# Design review: a helical minibinder against a PadR family regulator

One arginine stands on a strand of this PadR family transcriptional regulator, apart from the site's other arginines, which all lie in helix. The site also takes in isoleucines and glutamates on the strands, a proline-rich loop, a tyrosine and a cysteine.

Target sequence: MRSPQQGLLLGEWACLGIIYPAPTHGFAVAAHLKPAGDIGRVWSLSRALTYRSLEQLASRDYIRPIGEEPGIAGGNRTILAATRTGRAQLRTWLGTPVAHLRDLRSELLLKLILAEHCGVDMEPMLLQQRAHIEQMAAAITAQSDPTAQSDPTATSGSAATSNPAAPTDVVALWRSESSNAALRFVDRLLSL

The starting design is a minibinder of 83 residues in three helices, with no reliable predicted placement on the target.

Starting sequence: SEEEGFKQLKKLLKEIYKLAFKISKNTGMDVDDHYDELEALVDVAEDLIKNPNKYGPEERKKKIEEAIKKSKKLLEKLKKIAQ

Predicted complex (target, then binder):
Amino acid sequence: MRSPQQGLLLGEWACLGIIYPAPTHGFAVAAHLKPAGDIGRVWSLSRALTYRSLEQLASRDYIRPIGEEPGIAGGNRTILAATRTGRAQLRTWLGTPVAHLRDLRSELLLKLILAEHCGVDMEPMLLQQRAHIEQMAAAITAQSDPTAQSDPTATSGSAATSNPAAPTDVVALWRSESSNAALRFVDRLLSL
Amino acid sequence: SEEEGFKQLKKLLKEIYKLAFKISKNTGMDVDDHYDELEALVDVAEDLIKNPNKYGPEERKKKIEEAIKKSKKLLEKLKKIAQ
């Protein structure tokens, strides 16, 4: 059970961003979040999880009802609009750099698609994001440098004193390649 | 009827949200005061929906008619800004 003080899940942010430009129904939100949907191609959510996300947003007063309409299946469907608080929270979240390299594919891409939907200028956030990725890339390189980790108490045969031909650390390589690709992506976005 | 009044009010509220967003997106203009006026109208609509027995039929009709009138004024104000 998530605390009200904890941030929203990505699916909850996506729901809020879909509602932000104009009032809509939960069914329409779910359609955007199907795997083939315009938002769901980046971050998909089942119908059940979509409605749970809408309940979370409503409980935080980020969305509210403004009316009901007849549904396709014959019941009424609630029309939802973003509140002032919800709109402000979404803009703040969109302006916050993604903290972890592993989240760049999901959270950064979601922020970018939602920002276009919501009319939010992402250049200030992208400048901060590039700086964060540069710091992560530098830390990966520093941790992989065997000369920076020499320990005079190491016993003979220790891997800490091995030559440059030591086996590749595939995790470090993956992180280095991923951070460089992310930097190229962000640099390209910033040149548009 | 009350049902027709609600239908008209919902349509107006949706139009106002869309137009305020378009103005903000296309011009960069701060529309927060217009959103605040819109939120007051949404409060009336939500109250009537959530509390069906709070007011008598004549007062409900009056509140819907007042909200429609105010919504039309706000929409016209935004249309002038968008020109």
């Amino acid at each position: 059970m998530r605390s009200p003080q904890q941030g929203l899940l990505l699916g909850e942010w996506a729901c809020l961003g879909i509602i932000y430009p104009a009032p809509t129904h939960g069914f329409a939100v779910a359609a955007h979040l199907k795997p083939a949907g315009d938002i769901g191609r980046v971050w998909s959510l089942s119908r059940a999880l979509t409605y749970r996300s809408l309940e979370q947003l409503a409980s935080r007063d980020y969305i509210r009802p403004i009316g009901e309409e007849p549904g396709i299946a014959g019941g009424n469907r609630t029309i939802l609009a973003a509140t002032r608080t919800g709109r402000a929270q979404l803009r703040t979240w969109l302006g916050t750099p993604v903290a972890h390299l592993r989240d760049l594919r999901s959270e950064l891409l979601l922020k970018l698609i939602l920002a276009e939907h919501c009319g939010v200028d992402m250049e200030p956030m992208l400048l901060q994001q590039r700086a964060h990725i540069e710091q992560m890339a530098a830390a990966i390189t520093a941790q992989s440098d065997p000369t920076a980790q020499s320990d005079p108490t190491a016993t003979s045969g220790s891997a800490a004193t091995s030559n440059p031909a030591a086996p590749t650390d595939v995790v470090a390589l993956w992180r280095s390649e991923s951070s460089n690709a992310a930097l190229r992506f962000v640099d390209r976005l910033l040149s548009l | 009827s009350e049902e027709e009044g609600f239908k008209q009010l919902k349509k107006l509220l949706k139009e106002i949200y869309k137009l305020a967003f378009k103005i903000s997106k296309n011009t960069g203009m701060d529309v927060d005061d217009h959103y605040d006026e819109l939120e007051a109208l949404v409060d009336v609509a939500e109250d009537l929906i959530k509390n069906p027995n709070k007011y008598g039929p004549e007062e409900r009709k009056k509140k819907i008619e007042e909200a429609i009138k105010k919504s039309k004024k706000l929409l016209e104000k935004l249309k002038k800004i968008a020109q």

All structures and binding effects described here are computed predictions, not laboratory measurements. In each round a script mutates the incumbent, meaning the best binder so far, and the variant is compared with it.

## The target's arginines and the binder's charged residues

In round 1, with Ser24Arg and Lys69Glu, the binder is predicted to grip the target better, and a credible complex emerges. The binder's Arg24, on helix 1, lies near the target's Arg91, while its Glu69, on helix 3, has no lasting contact with the target. Neighbouring positive charges would ordinarily repel, so the contacts do not explain the gain, and neither mutation can be credited alone. Both are carried forward.

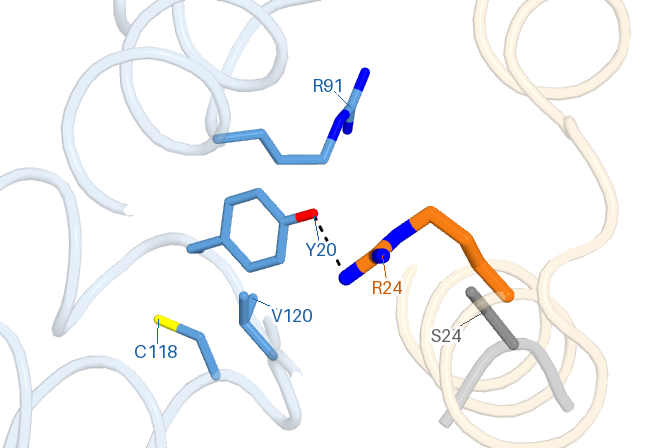
Ser24Arg near target Tyr20, Arg91 and Cys118, with the old side chain in gray, the new one in orange and the target's residues in blue. The close-ups each come from a single predicted structure, whose polar contacts are dashed; the discussion ignores those that don't recur across predictions.

Round 2 evaluates Asp43Glu, which badly hurts predicted binding. The binder's Asp43, on helix 2, forms a salt bridge with the target's strand arginine, Arg64. Glutamate keeps the charge and adds just one methylene, yet the variant can no longer be placed with confidence. This suggests that reach matters here as well as charge. Asp43 stays.

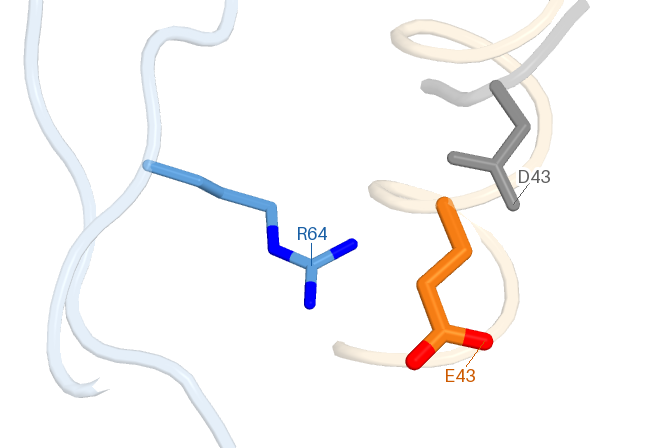
Asp43Glu beside target Arg64.

Provided Lys14Ser and Glu39Asn are present, as in round 3, the binder's hold is expected to loosen sharply. In the incumbent, Lys14 on helix 1 rests against target Pro23 and pairs with target Glu69, while Glu39 on helix 2 pairs with target Arg87. Shorter, neutral side chains cannot form these salt bridges, which may be why the variant finds no settled position. The blame cannot be divided, and neither mutation is kept.

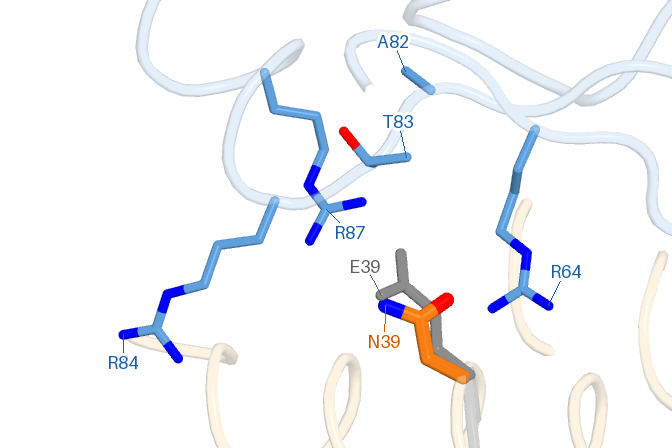
Glu39Asn, with the variant laid onto the earlier design's pose, among target Arg64, Ala82, Thr83, Arg84 and Arg87.

## Helix 1 along the target's strands and proline loop

Round 4 brings Lys10Leu, and the modelled consequence is greatly strengthened binding. The binder's Lys10 hydrogen-bonds to the backbone of target Glu68 and leans on target Glu69. Leucine gives up that hydrogen bond and settles across the target's Ile66, Gly67, Glu68, Glu69 and Ile79. One helical turn away, the binder's Lys14 gains contact with Ile79 too. The likely reason for the gain is that leucine covers the nonpolar isoleucines without the cost of burying a charge. This variant becomes the incumbent.

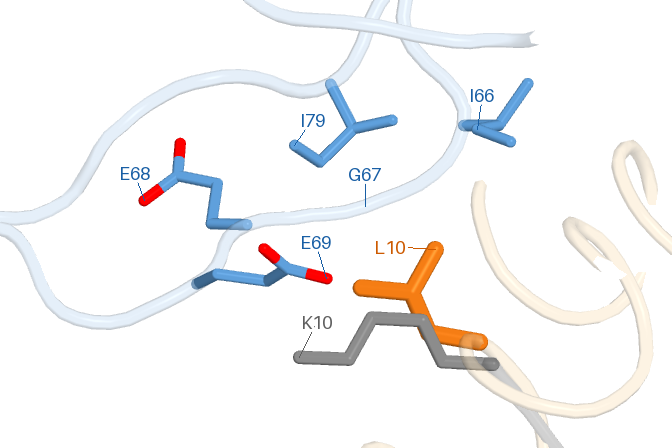
Lys10Leu against target Ile66, Gly67, Glu68, Glu69 and Ile79.

Against the target, round 5's Leu13Tyr and Tyr17His variant is predicted to perform on par with the incumbent. Binder position 13 only grazes target Ile66 with either side chain. The binder's Tyr17 lies against target Pro23, Ile66 and Ala81, whereas the smaller histidine keeps only Pro23. The salt bridge from binder Glu39 to target Arg87 also disappears. The contacts do not explain why these losses cost so little. The incumbent is unchanged.

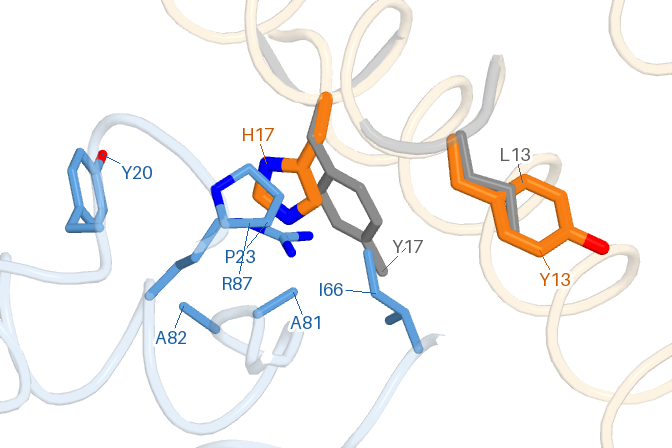
Tyr17His and Leu13Tyr, with target residues including Pro23, Ile66, Ala81 and Arg87.

In the round 6 model, Phe21Val and Val42Ile appear to leave the binder far worse at binding, with no dependable docking arrangement. The incumbent's Phe21, on helix 1, sits against target Tyr20, Pro21 and Cys118, and its Val42, on helix 2, against target Arg64 and Ile66. Valine may be too small to replace the ring, isoleucine may crowd the strand, or both may be true. The pair is dropped.

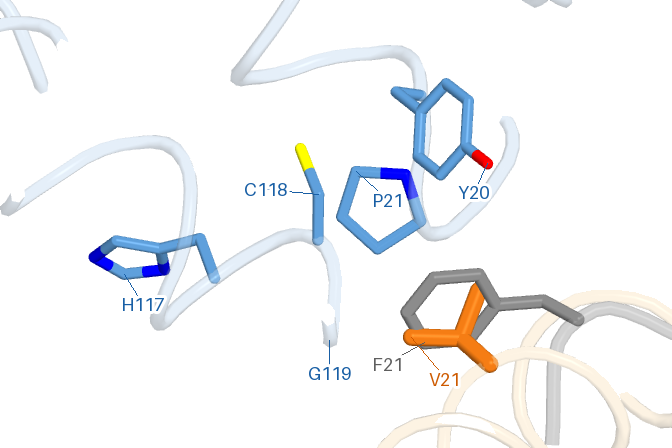
Phe21Val near target Tyr20, Pro21, His117, Cys118 and Gly119.

## The salt bridges to target Arg64 and Glu69

Round 7 returns to Asp43Glu, now alongside Leu10, and with it the binder is predicted to grip the target worse. This time the complex remains well defined, and the binder's Glu43 pairs with target Arg64 as Asp43 does. The contact alone therefore does not explain the loss. Perhaps the longer, more flexible side chain pays more to hold the same bridge. Aspartate is again retained.

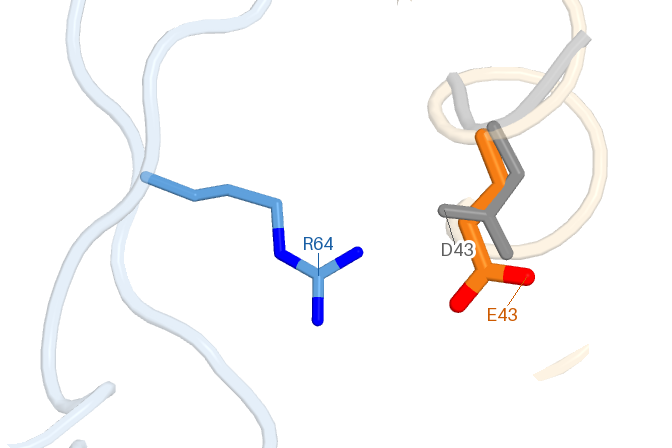
Asp43Glu and target Arg64.

Binding is evaluated in round 8 for Lys14Arg and Glu46His, which together hurt it in the prediction. The binder's Arg14 reproduces lysine's contacts with target Pro23, Ile79 and Glu69. On helix 2, His46 trades glutamate's salt bridge with target Arg64 for contact with target Pro65. Binder Glu39 picks up a bridge to Arg64, while binder Leu10 slips off target Glu69. The lost pairing at position 46 could be responsible, but so could arginine's bulkier head at 14. Neither mutation advances.

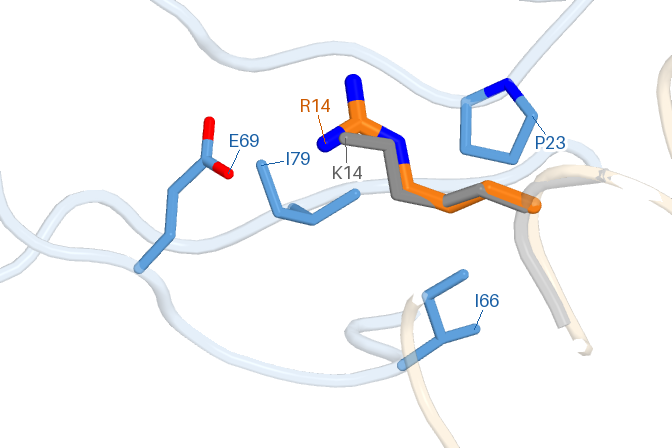
Lys14Arg among target Pro23, Ile66, Glu69 and Ile79.

Once Asp43Tyr is present, in round 9, the binder's computed hold loosens greatly. Tyrosine lies against target Arg64 and hydrogen-bonds to it, but aspartate's salt bridge is gone, and binder Leu10 loses touch with target Glu68. Taken with the glutamate results, this suggests that position 43 needs a side chain that is short as well as acidic. The incumbent stands.

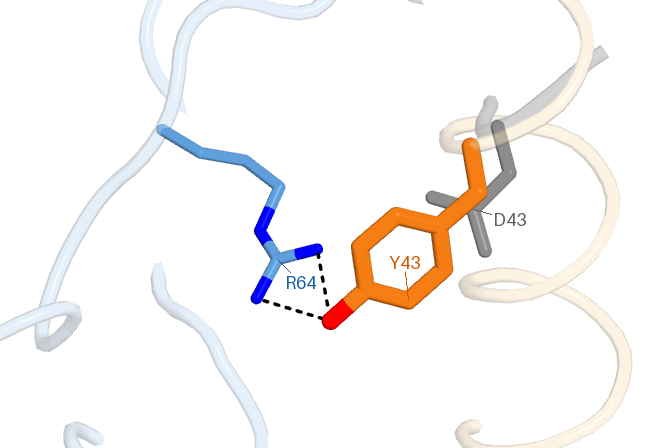
Asp43Tyr next to target Arg64.

Round 10 combines Lys14Glu with Arg24Asp, and the predicted consequence is severely weakened binding, without a trustworthy bound structure. Reversing the charge of binder Lys14 would set an acid opposite its former partner, target Glu69. Reversing binder Arg24 should in principle relieve repulsion from target Arg91. That makes position 14 the likelier culprit, though neither mutation is tested alone. Both are discarded.

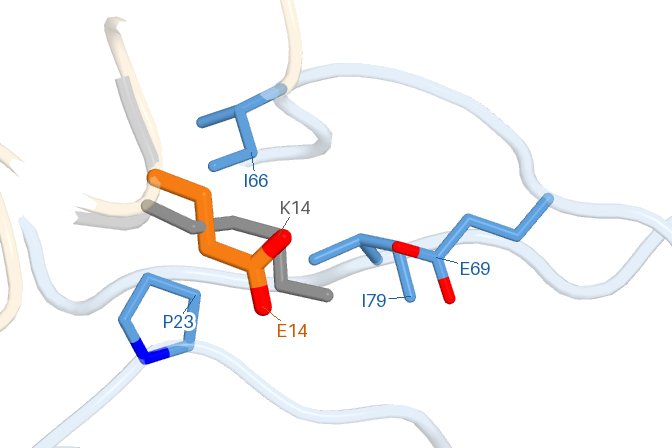
Lys14Glu, with the variant laid onto the earlier design's pose, near target Pro23, Ile66, Glu69 and Ile79.

## The surface around target Pro65 and Ile66

In round 11, the Leu13Phe and Glu46Met variant is predicted to perform better against the target than the incumbent. The binder's Phe13, like the leucine it replaces, only brushes target Ile66. Its Met46 gives up the salt bridge to target Arg64 and lies across target Pro65 and Ile66, while its Leu10 loses contact with target Glu69.

Methionine's flexible, nonpolar chain reaches Ile66, which histidine does not in round 8, and this may repay the lost bridge. A contribution from Phe13 cannot be excluded, however. Both mutations join the incumbent.

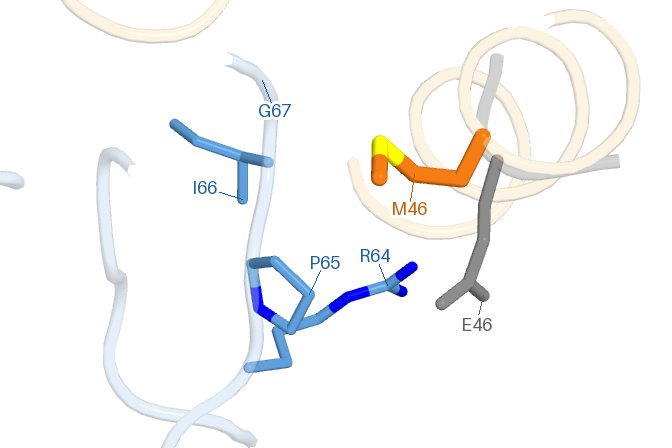
Glu46Met beside target Arg64, Pro65, Ile66 and Gly67.

As modelled in round 12, Leu10Met appears to leave the binder no better or worse at binding. Methionine covers target Ile66, Gly67, Glu68 and Ile79 as leucine does, and regains target Glu69 to no evident benefit. The position seems to depend more on a sizeable nonpolar side chain than on its exact shape. Leu10 remains.

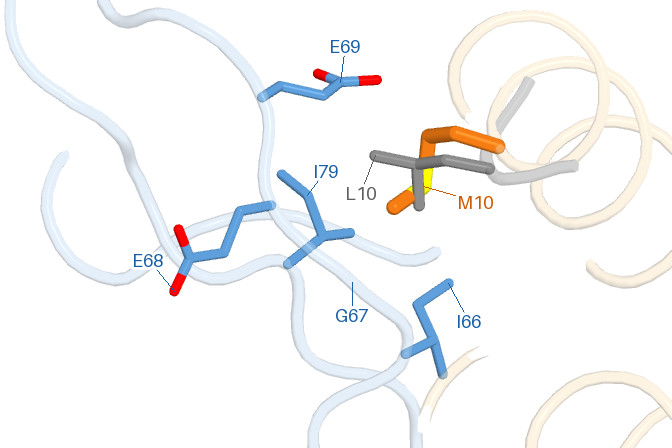
Leu10Met against target Ile66, Gly67, Glu68, Glu69 and Ile79.

## The end of helix 1, by target Tyr20 and Arg91

With Lys14Gln and Phe21Ile, the round 13 binder is expected to grip the target far worse. Its Gln14 still touches target Pro23 and Ile79 but has no charge to pair with target Glu69. Its Ile21 reaches target Tyr20 but misses Pro21 and Cys118. On helix 2, binder Asp32 and Glu39 lose their bridges to target Arg87, and Glu39 turns to target Arg64. Changes so far from the mutations suggest a shift across the interface, which either one could cause. Neither is adopted.

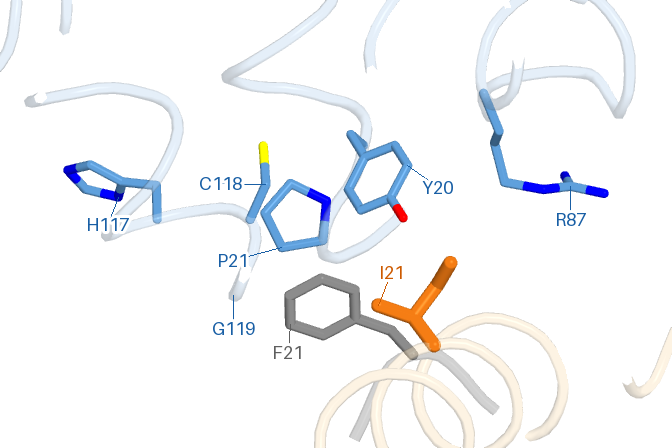
Phe21Ile, with target residues including Tyr20, Pro21, Arg87 and Cys118.

Round 14 evaluates Arg24Lys and Ile81Leu, which together neither help nor hurt predicted binding appreciably. The binder's Lys24 keeps a positive charge near target Arg91, though it does not rest against that residue as Arg24 now does. Binder position 81, on helix 3, makes no consistent contact in either form. These conservative exchanges seem tolerated, and the incumbent is retained.

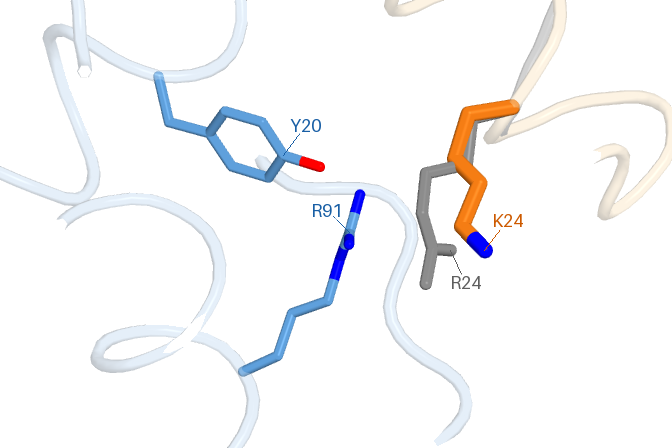
Arg24Lys near target Tyr20 and Arg91.

When Tyr17Ile and Phe21Leu are present, in round 15, the binder's hold is predicted to loosen drastically. Its Ile17 keeps target Pro23 but loses Ile66 and Ala81, and its Leu21 keeps target Tyr20 and Pro21 but loses Cys118. Binder Lys18 also leaves target Ala22, although binder Leu10 regains target Glu69. Both replacements are hydrophobic, so what is missing is probably the reach and flat surface of one or both rings. The mutations are set aside.

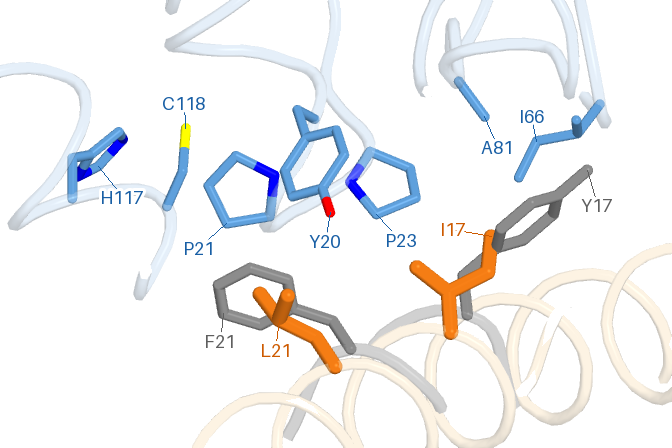
Tyr17Ile and Phe21Leu among target Tyr20, Pro21, Pro23, Ile66, Ala81 and Cys118.

## The whole interface

The best design overall is the round 11 variant, carrying Lys10Leu, Leu13Phe, Ser24Arg, Glu46Met and Lys69Glu. It is predicted to bind far better than the start, and its interface is modelled with confidence.

Final sequence: SEEEGFKQLLKLFKEIYKLAFKIRKNTGMDVDDHYDELEALVDVAMDLIKNPNKYGPEERKKKIEEAIEKSKKLLEKLKKIAQ

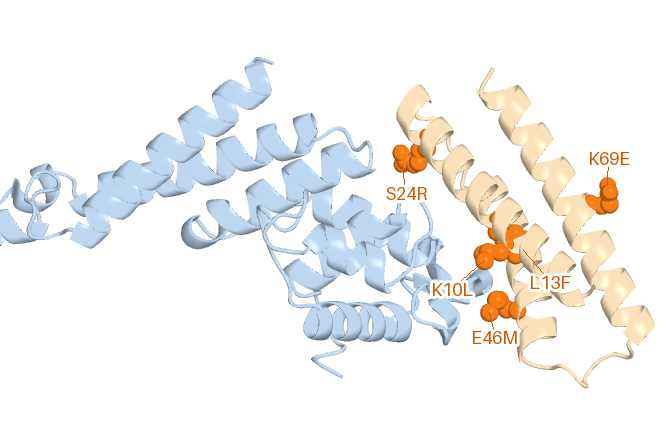
The final complex, with the target in pale blue, the binder in pale orange and the side chains that differ from the start as orange spheres.

The predictions favor a binder that covers the strand surface around target Ile66 with nonpolar side chains. The clearest case is binder position 10, where leucine far outperforms lysine and methionine serves about as well as leucine. From helix 2, Val42 and Met46 extend that cover, though neither is tested alone.

Along binder helix 1, they favor Lys14 opposite target Glu69, and Phe21 spanning target Tyr20, Pro21 and Cys118. Every variant that replaces either fares worse, always with a second mutation present. A ring may also suit binder position 17, since the histidine variant holds level and the isoleucine variant does not, again in paired changes. Binder position 24 appears to accept arginine or lysine, and position 13 sits at the margin of the interface.

Along binder helix 2, they favor acids facing the target's arginines, above all Asp43 against target Arg64. The binder's Asp32, Asp36 and Glu39 meet target Arg84 and Arg87 in the model, although their individual worth is untested. The changes to avoid, on these predictions, are a longer or bulkier residue at binder position 43, a return to lysine at 10 and, less certainly, loss of the positive charge at 14 or an aliphatic residue in place of the ring at 21.